Tuning a minibinder against an anti-sigma factor antagonist

The target, an anti-sigma factor antagonist from a Lentisphaerota bacterium: MEIITEKVGTVLKMSIKGRLVVSTTEEFKNALADAVVENQQIVLDLTEMSYIDSSGLGAMVFAQQKLSEKGGELRLAGLQPKPRIVFDITKVYRIFEIFDSVDMAIESFNSNA

The starting binder, 71 residues long: SKKEFKILKKVLEKFITKLQEIIDKIEENGDGEENKRRLKKLKKKRKKFIPLYKDMSDFMNGDDFSEEEEQ

Co-folded model of the target and the binder:
Amino acid sequence: MEIITEKVGTVLKMSIKGRLVVSTTEEFKNALADAVVENQQIVLDLTEMSYIDSSGLGAMVFAQQKLSEKGGELRLAGLQPKPRIVFDITKVYRIFEIFDSVDMAIESFNSNA
Amino acid sequence: SKKEFKILKKVLEKFITKLQEIIDKIEENGDGEENKRRLKKLKKKRKKFIPLYKDMSDFMNGDDFSEEEEQ
Repeated sequence: MEIITEKVGTVLKMSIKGRLVVSTTEEFKNALADAVVENQQIVLDLTEMSYIDSSGLGAMVFAQQKLSEKGGELRLAGLQPKPRIVFDITKVYRIFEIFDSVDMAIESFNSNA
Repeated sequence: SKKEFKILKKVLEKFITKLQEIIDKIEENGDGEENKRRLKKLKKKRKKFIPLYKDMSDFMNGDDFSEEEEQ
């Protein structure tokens, strides 16, 4: 699993490449903990995430908790068909804001007007 | 699997509890436009998490064929 971060204005884009599962979840949590220190607007770019399990989903919920403590928000983008099955089965799509593209997710932070 | 859902259920329960604690602290410590906005967001988020937690709890305790569709 590979994690790449990029600042786009006030938004931190975090791209996940590969599988977000029990064996890789700790690496993801560590990256999120670092990101949350200085960023309140985070977009998870899931375009290249090929699979996720319940440990990975739990880590995303944990990220939401940390951001909520600081008044921030987590948004998801580019969820692929295979990991989407896991979101559908667990119904966690109900608690995440999921966008078709990273650009749409980033723009969502600017559409408060 | 049922073990994986148990992990997710625990994380959801913990977050729901944390959200209520934050809400209570903000309501106790004052008013103001920023606190009012934070409260609205936190309460809205809690309202989304509670039904999901309950559905997972029902899945863990009930039949595996409990459908999310409920129609």

The site is mostly helical. One stretch of the target runs from Ser54 past Val61, Gln64 and Gln65 to Ser68 and Glu69, ending in a loop at Gly71. Beside it lies a patch including Ile89, Thr90, Val92, Arg94 and Ile95. The binder lays two helices across this surface.

All structures and binding effects here are computational predictions, not measurements. Every mutation is in the binder, and each variant builds on the best design so far.

The first variant combines Leu19 to Met, Arg38 to His and Glu70 to Asn. Leu19, in helix 1, grazes target Ser68; Arg38, in helix 2, hydrogen-bonds to the backbone of target Glu69; and Glu70 sits in a loop with no steady contact. Following these mutations, the complex shows improved predicted binding, so all three stay. Met19 settles against target Ser68, while His38 bonds to that serine's backbone and rests on Gly71. The compact ring may suit the end of the target helix, though the mutations share the credit.

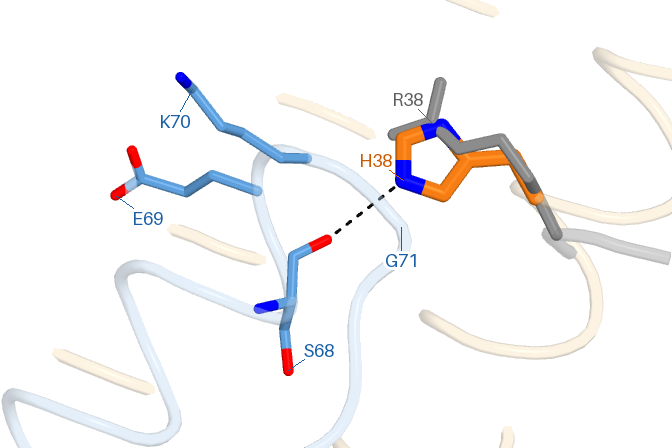
Arg38 to His beside target Ser68, Glu69, Lys70 and Gly71, with the old side chain gray, the new one orange and the target blue. In every panel, a dashed line is a polar contact in that particular model; the discussion ignores those that don't recur across predictions.

Next come Leu12 to Phe and Phe49 to Tyr. Leu12 touches target Val61 from helix 1, and Phe49 touches Gln64 and Ile95 from helix 2. The pair yields a binder predicted to grip about as firmly as the best design so far, and is not kept. Tyr49 adds a hydrogen bond to target Gln64. Phe12 reaches target Ile95, but binder Leu52 loses it, so gains and losses may cancel.

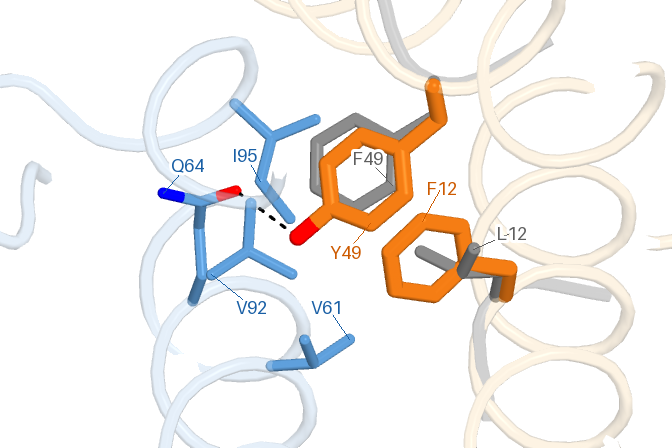
Phe49 to Tyr and Leu12 to Phe, with target Val61, Gln64, Val92 and Ile95.

Another variant carries Phe5 to His, Arg37 to Asn, Phe49 to Leu and Met56 to Ile. Phe5 lies on target Ile89 and Thr90, Phe49 on Gln64 and Ile95, and Met56 on Thr90; Arg37 has no steady partner. The set is likely a setback for binding and is dropped. His5 makes no lasting contact, Leu49 keeps only target Ile95, and Ile56 hardly reaches Thr90. Thinner hydrophobic packing is a plausible cause.

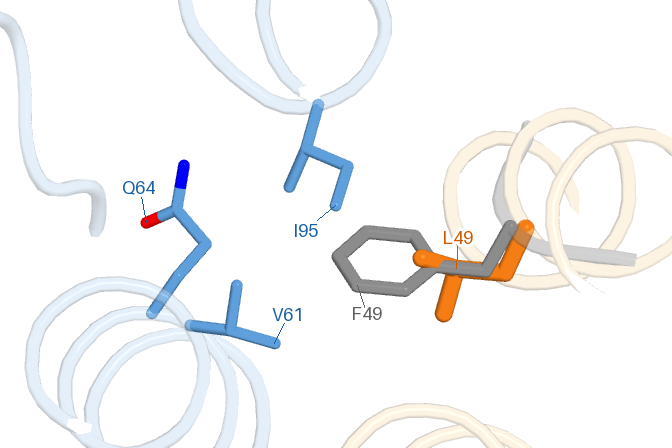
Phe49 to Leu, with target Val61, Gln64 and Ile95.

Now take Leu8 to Glu, Met19 to Arg and Lys48 to Glu. Leu8 nestles against target Ser54, Leu57 and Thr90, Met19 meets Ser68, and Lys48 brushes Arg94 and Ile95. My guess from the prediction is that these weaken binding greatly, and they are discarded. No reliable bound arrangement emerges, so there are no contacts to read. I suspect the cost of burying a charge at position 8.

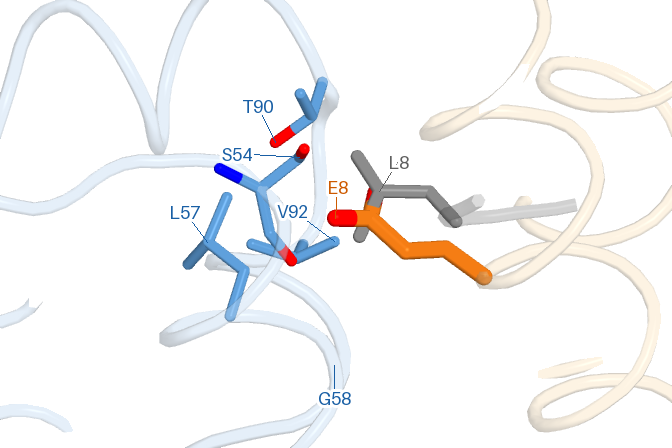
Leu8 to Glu, with target Ser54, Leu57, Gly58, Thr90 and Val92.

The next set is Phe15 to Ser, Phe49 to Tyr, Pro51 to Gln and Asp63 to Ala. Phe15 covers target Val61, Gln64 and Gln65, Phe49 meets Gln64 and Ile95, Pro51 skims Arg94, and Asp63 has no steady contact. With these mutations, modelled binding improves, and all four carry forward. Tyr49 hydrogen-bonds to target Gln64 and the Val61 backbone, while Ser15 touches only Gln65. Since Tyr49 brought no net gain alongside Phe12, it may need the room Ser15 leaves. Gln51 and Ala63 stay off the target, though removing a proline could steady helix 2.

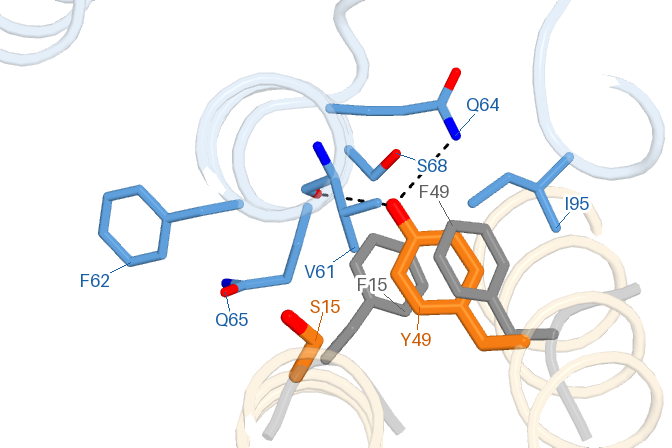
Phe49 to Tyr and Phe15 to Ser, with target Val61, Phe62, Gln64, Gln65, Ser68 and Ile95.

Then come Glu4 to Ile, His38 to Tyr and Lys48 to Ala. Glu4 rests on target Ser54 and Lys48 grazes Arg94 and Ile95. His38 now bonds to the target backbone at Ser68, Glu69 and Gly71, and leans on Lys70 and Gly71. This yields a binder expected to grip far less firmly, so it is set aside. Ile4 adds target Thr90 and Ala48 just brushes Ile95, but Tyr38 retains only the Glu69 bond. The larger ring probably fits histidine's niche poorly.

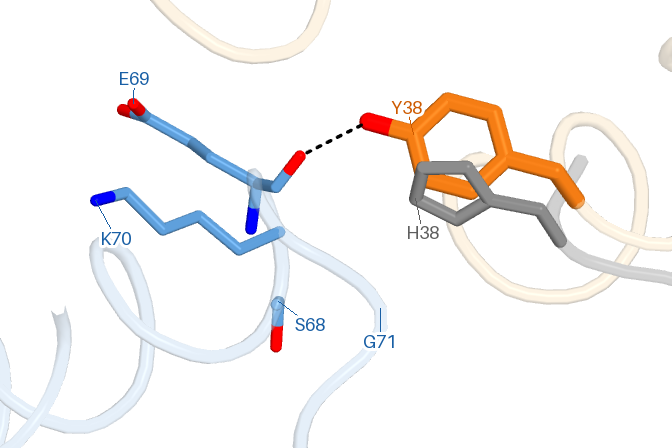
His38 to Tyr, with target Ser68, Glu69, Lys70 and Gly71.

Consider Leu8 to Tyr, Lys48 to Gln and Leu52 to Ile. Leu8 contacts target Ser54, Leu57 and Thr90, Lys48 is marginal near Arg94 and Ile95, and Leu52 sits on Lys91, Val92 and Ile95. The combination is a predicted setback and is not adopted. Tyr8 gains a bond to the target Thr90 backbone, but both it and binder Glu4 lose Ser54. Ile52 trades target Val92 for Arg94, and Gln48 remains marginal. Tyrosine may be too bulky at position 8.

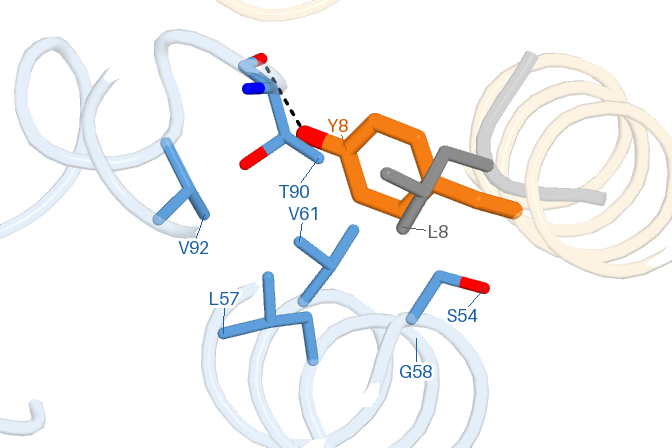
Leu8 to Tyr, with target Ser54, Leu57, Gly58, Val61, Thr90 and Val92.

The following variant has Glu4 to Trp, Lys45 to Met and Leu52 to Val. Glu4 touches target Ser54, Lys45 touches Gln64, and Leu52 covers Lys91, Val92 and Ile95. Going by the model, my guess is that these strengthen binding, and they are kept. Trp4 spreads over target Asp53, Ser54 and Val86, Met45 spans Gln64 and Ser68, and Val52 adds Arg94. Tryptophan offers a broad surface and removes a negative charge near target Asp53, which may account for part of the gain.

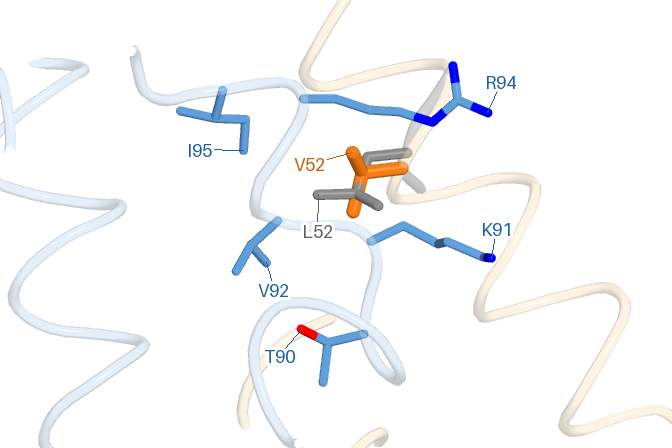
Leu52 to Val, with target Thr90, Lys91, Val92, Arg94 and Ile95.

Next are Ile7 to Phe and Val52 back to Leu. Ile7 scarcely reaches target Ser54, while Val52 contacts Lys91, Val92, Arg94 and Ile95. After both mutations, the complex shows better computed binding and becomes the best design so far. Phe7 lies across target Ser54 and Ser55, Leu52 gives up Arg94, and binder Leu42 picks up target Glu69. The ring plausibly covers surface that isoleucine leaves open, but the restored leucine could contribute too.

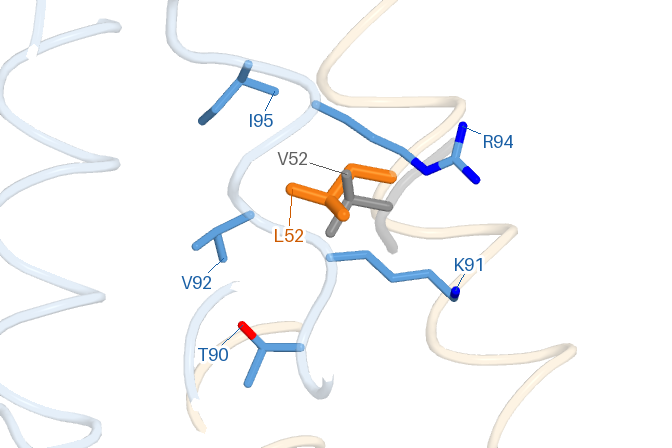
Val52 to Leu, with target Thr90, Lys91, Val92, Arg94 and Ile95.

Leu12 to Phe returns, now with Lys41 to Arg. Leu12 touches target Val61, and Lys41 bonds to the Gly71 backbone. The resulting binder is predicted to hold less firmly, so neither stays. Arg41 preserves the bond. Phe12 extends to target Val92 and Ile95, and binder Leu52 again loses Ile95. That repeat suggests the ring crowds a neighbor out of space already well filled.

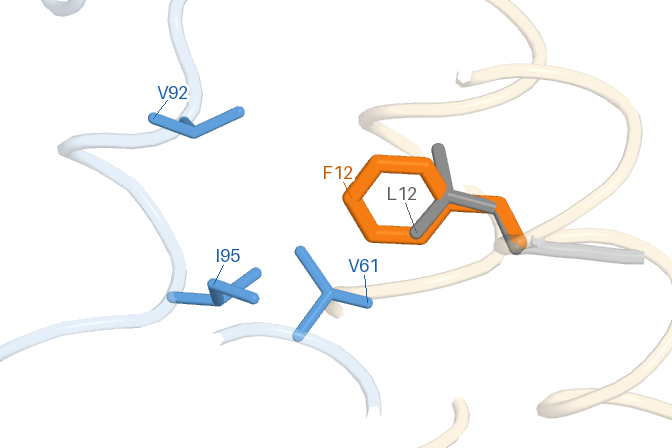
Leu12 to Phe, with target Val61, Val92 and Ile95.

Now try Trp4 to Glu, Lys40 to Arg and Phe65 to Ile. Trp4 covers target Asp53, Ser54 and Val86; the other two make no steady contact. This is likely a step back in modelled binding and is rejected. Glu4 holds only target Ser54, binder Leu12 comes off target Val61, and Arg40 and Ile65 remain uninvolved. As the only mutation at the interface, the loss of tryptophan is the natural suspect.

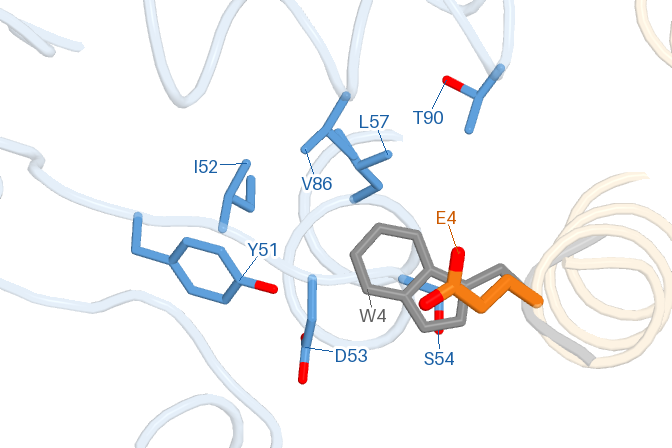
Trp4 to Glu, with target Tyr51, Asp53, Ser54, Leu57, Val86 and Thr90.

Another set is Phe7 to His, Ile22 to His and Tyr49 to Asn. Phe7 lies on target Ser54 and Ser55, and Ile22 on Glu69. Tyr49 now bonds to the target backbone at Val61 and Gln65 while contacting both residues, Gln64 and Ile95. My reading of the prediction is that binding weakens sharply, so the set is dropped. His22 gains a hydrogen bond to target Glu69, but His7 loses Ser55 and Asn49 only skims Gln64 and Ile95. Asparagine is probably too short to fill this central spot.

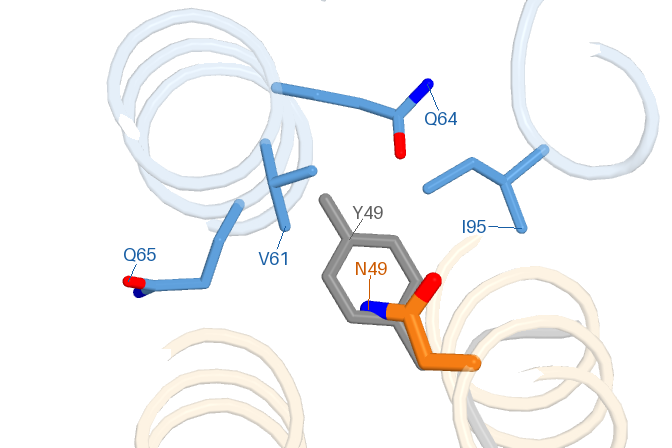
Tyr49 to Asn, with target Val61, Gln64, Gln65 and Ile95.

Then come Phe5 to Tyr, Tyr49 to Phe, Leu52 to Asn and Met56 to Leu. Phe5 meets target Ile89 and Thr90, Tyr49 has its packing and backbone bonds, Leu52 covers Lys91, Val92 and Ile95, and Met56 touches Thr90. Following these mutations, predicted binding is impaired, and none is retained. Tyr5 and Leu56 keep the same partners. Phe49 packs as before but lacks the bonding hydroxyl, while Asn52 bonds to the target backbone at Thr90 and Lys91 yet leaves Ile95. Either loss could explain the decline.

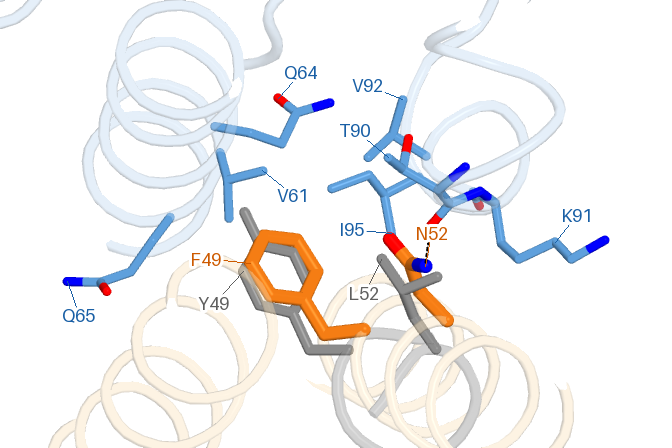
Tyr49 to Phe and Leu52 to Asn, with target Val61, Gln64, Gln65, Thr90, Lys91, Val92 and Ile95.

The next variant joins Phe5 to Met, Ile22 to Val and Lys41 to Arg. The originals contact target Ile89 and Thr90, Glu69, and the Gly71 backbone, respectively. It yields a binder expected to grip about as firmly, leaving the best design so far in place. All those contacts survive, and Arg41 adds a salt bridge to target Glu73 without evident benefit. Arg41 looks tolerable, which casts more suspicion on Phe12 in their earlier pairing.

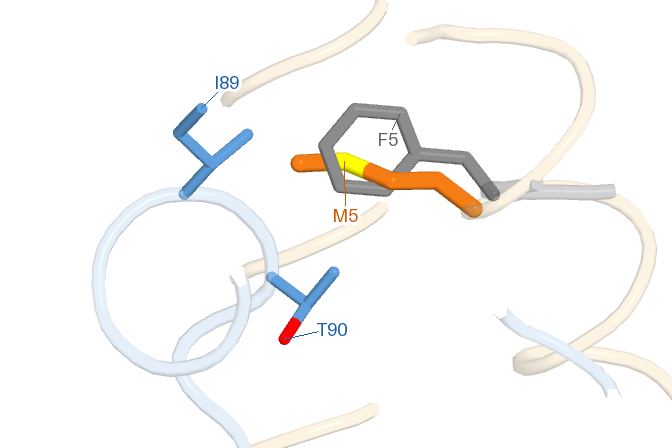
Phe5 to Met, with target Ile89 and Thr90.

Now Trp4 to Glu is paired with Phe5 to Met. Trp4 spans target Asp53, Ser54 and Val86, and Phe5 spans Ile89 and Thr90. The pair is likely a major setback, by the computation, and is discarded. Glu4 keeps only target Ser54, and this time Met5 keeps only Thr90. Methionine may suffice only while the neighboring tryptophan anchors this end of helix 1.

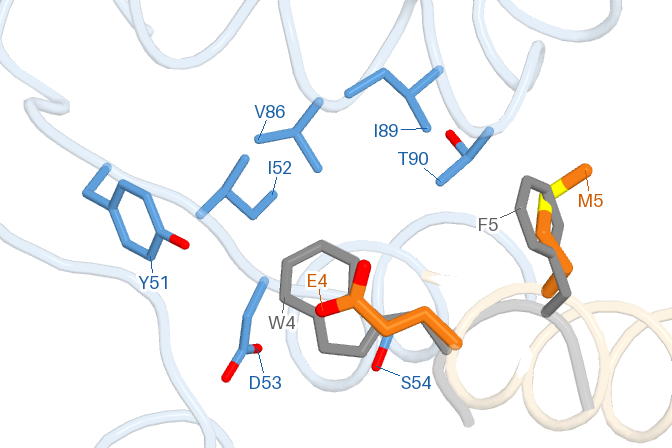
Trp4 to Glu and Phe5 to Met, with target Asp53, Ser54, Val86, Ile89 and Thr90.

Next up are Phe5 to Leu, Leu52 to Tyr and Asp55 to Glu. Phe5 rests on target Ile89 and Thr90, Leu52 on Lys91, Val92 and Ile95, and Asp55 forms a salt bridge with Arg94. I take the model to mean that binding weakens, and these are left behind. Glu55 keeps the bridge and Tyr52 adds a bond to the target Thr90 backbone. However, Leu5 misses target Ile89, and binder Leu12 and Leu42 lose contacts, perhaps because the bulky tyrosine shifts the fit.

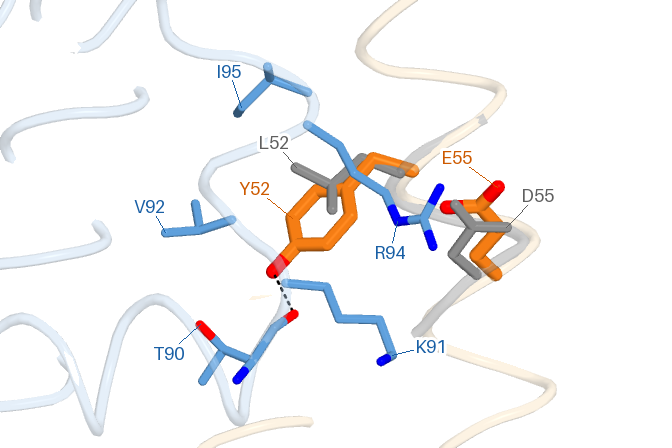
Leu52 to Tyr and Asp55 to Glu, with target Thr90, Lys91, Val92, Arg94 and Ile95.

Consider Ile22 to Val with Asn61 to Arg. Ile22 touches target Glu69, and Asn61 has no steady partner. With both in place, predicted binding is essentially unchanged, and neither is adopted. Val22 still reaches target Glu69 and Arg61 stays clear, so isoleucine's extra carbon seems dispensable.

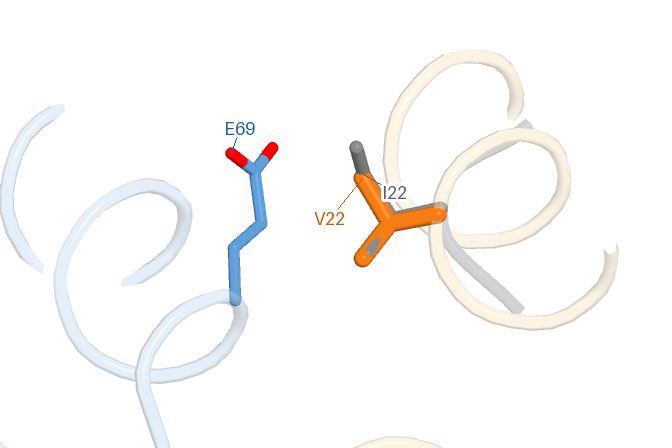
Ile22 to Val, with target Glu69.

Then there are Lys18 to Pro, Met45 to Ala and Leu52 to Pro. Lys18 lies against target Gln65, Met45 against Gln64 and Ser68, and Leu52 against Lys91, Val92 and Ile95. These yield a binder predicted to grip much less firmly, and are rejected. The model finds no trustworthy placement for it. A proline in each helix probably disrupts the backbone, while alanine strips away packing surface.

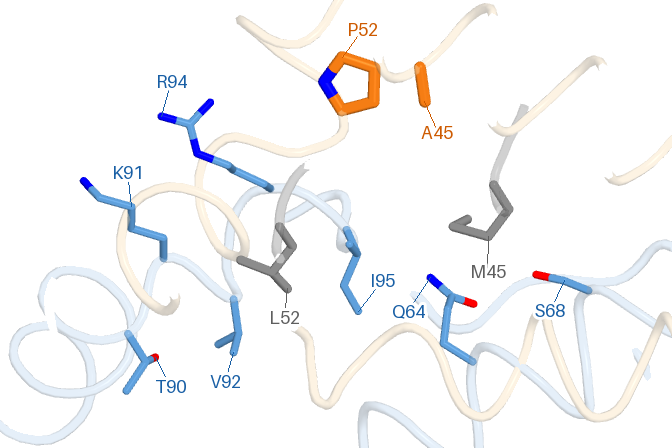
Leu52 to Pro and Met45 to Ala, laid onto the earlier design's pose, with target Gln64, Ser68, Lys91, Val92 and Ile95.

The best design overall is the one formed by adding Ile7 to Phe and restoring Leu52. It has a confidently modelled interface and far better predicted binding than the start.

Its sequence: SKKWFKFLKKVLEKSITKMQEIIDKIEENGDGEENKRHLKKLKKMRKKYIQLYKDMSDFMNGADFSEEENQ

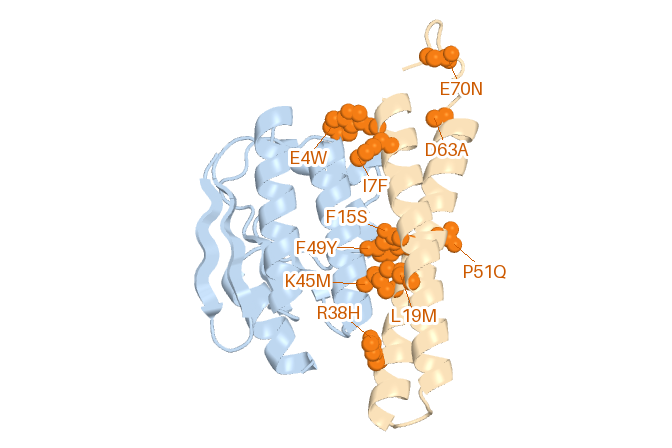
The whole final complex, with the target pale blue, the binder pale orange and side chains that differ from the start as orange spheres.

So what does this target want? Bearing in mind that no mutation was tested alone, the predictions favor broad rings early in helix 1: Trp4 over target Asp53, Ser54 and Val86, Phe5 on Ile89 and Thr90, and Phe7 on Ser54 and Ser55. At binder positions 8, 12 and 52 they favor leucine-sized hydrophobes, facing target Leu57, Val61, Val92 and Ile95.

In the middle, they favor binder Tyr49, which both packs and bonds to the target backbone, with a small Ser15 nearby and Met45 across target Gln64 and Ser68. Binder His38 suits the target backbone from Ser68 to Gly71, and an acid at binder position 55 pairs with target Arg94. Binder positions 22 and 41 appear to accept conservative swaps.

The predictions argue against an acid at binder position 4 or 8, larger rings at 8, 12, 38 or 52, short or polar replacements at 49 and 52, and prolines within the helices. An extra hydrogen bond seldom seems to repay the loss of good packing.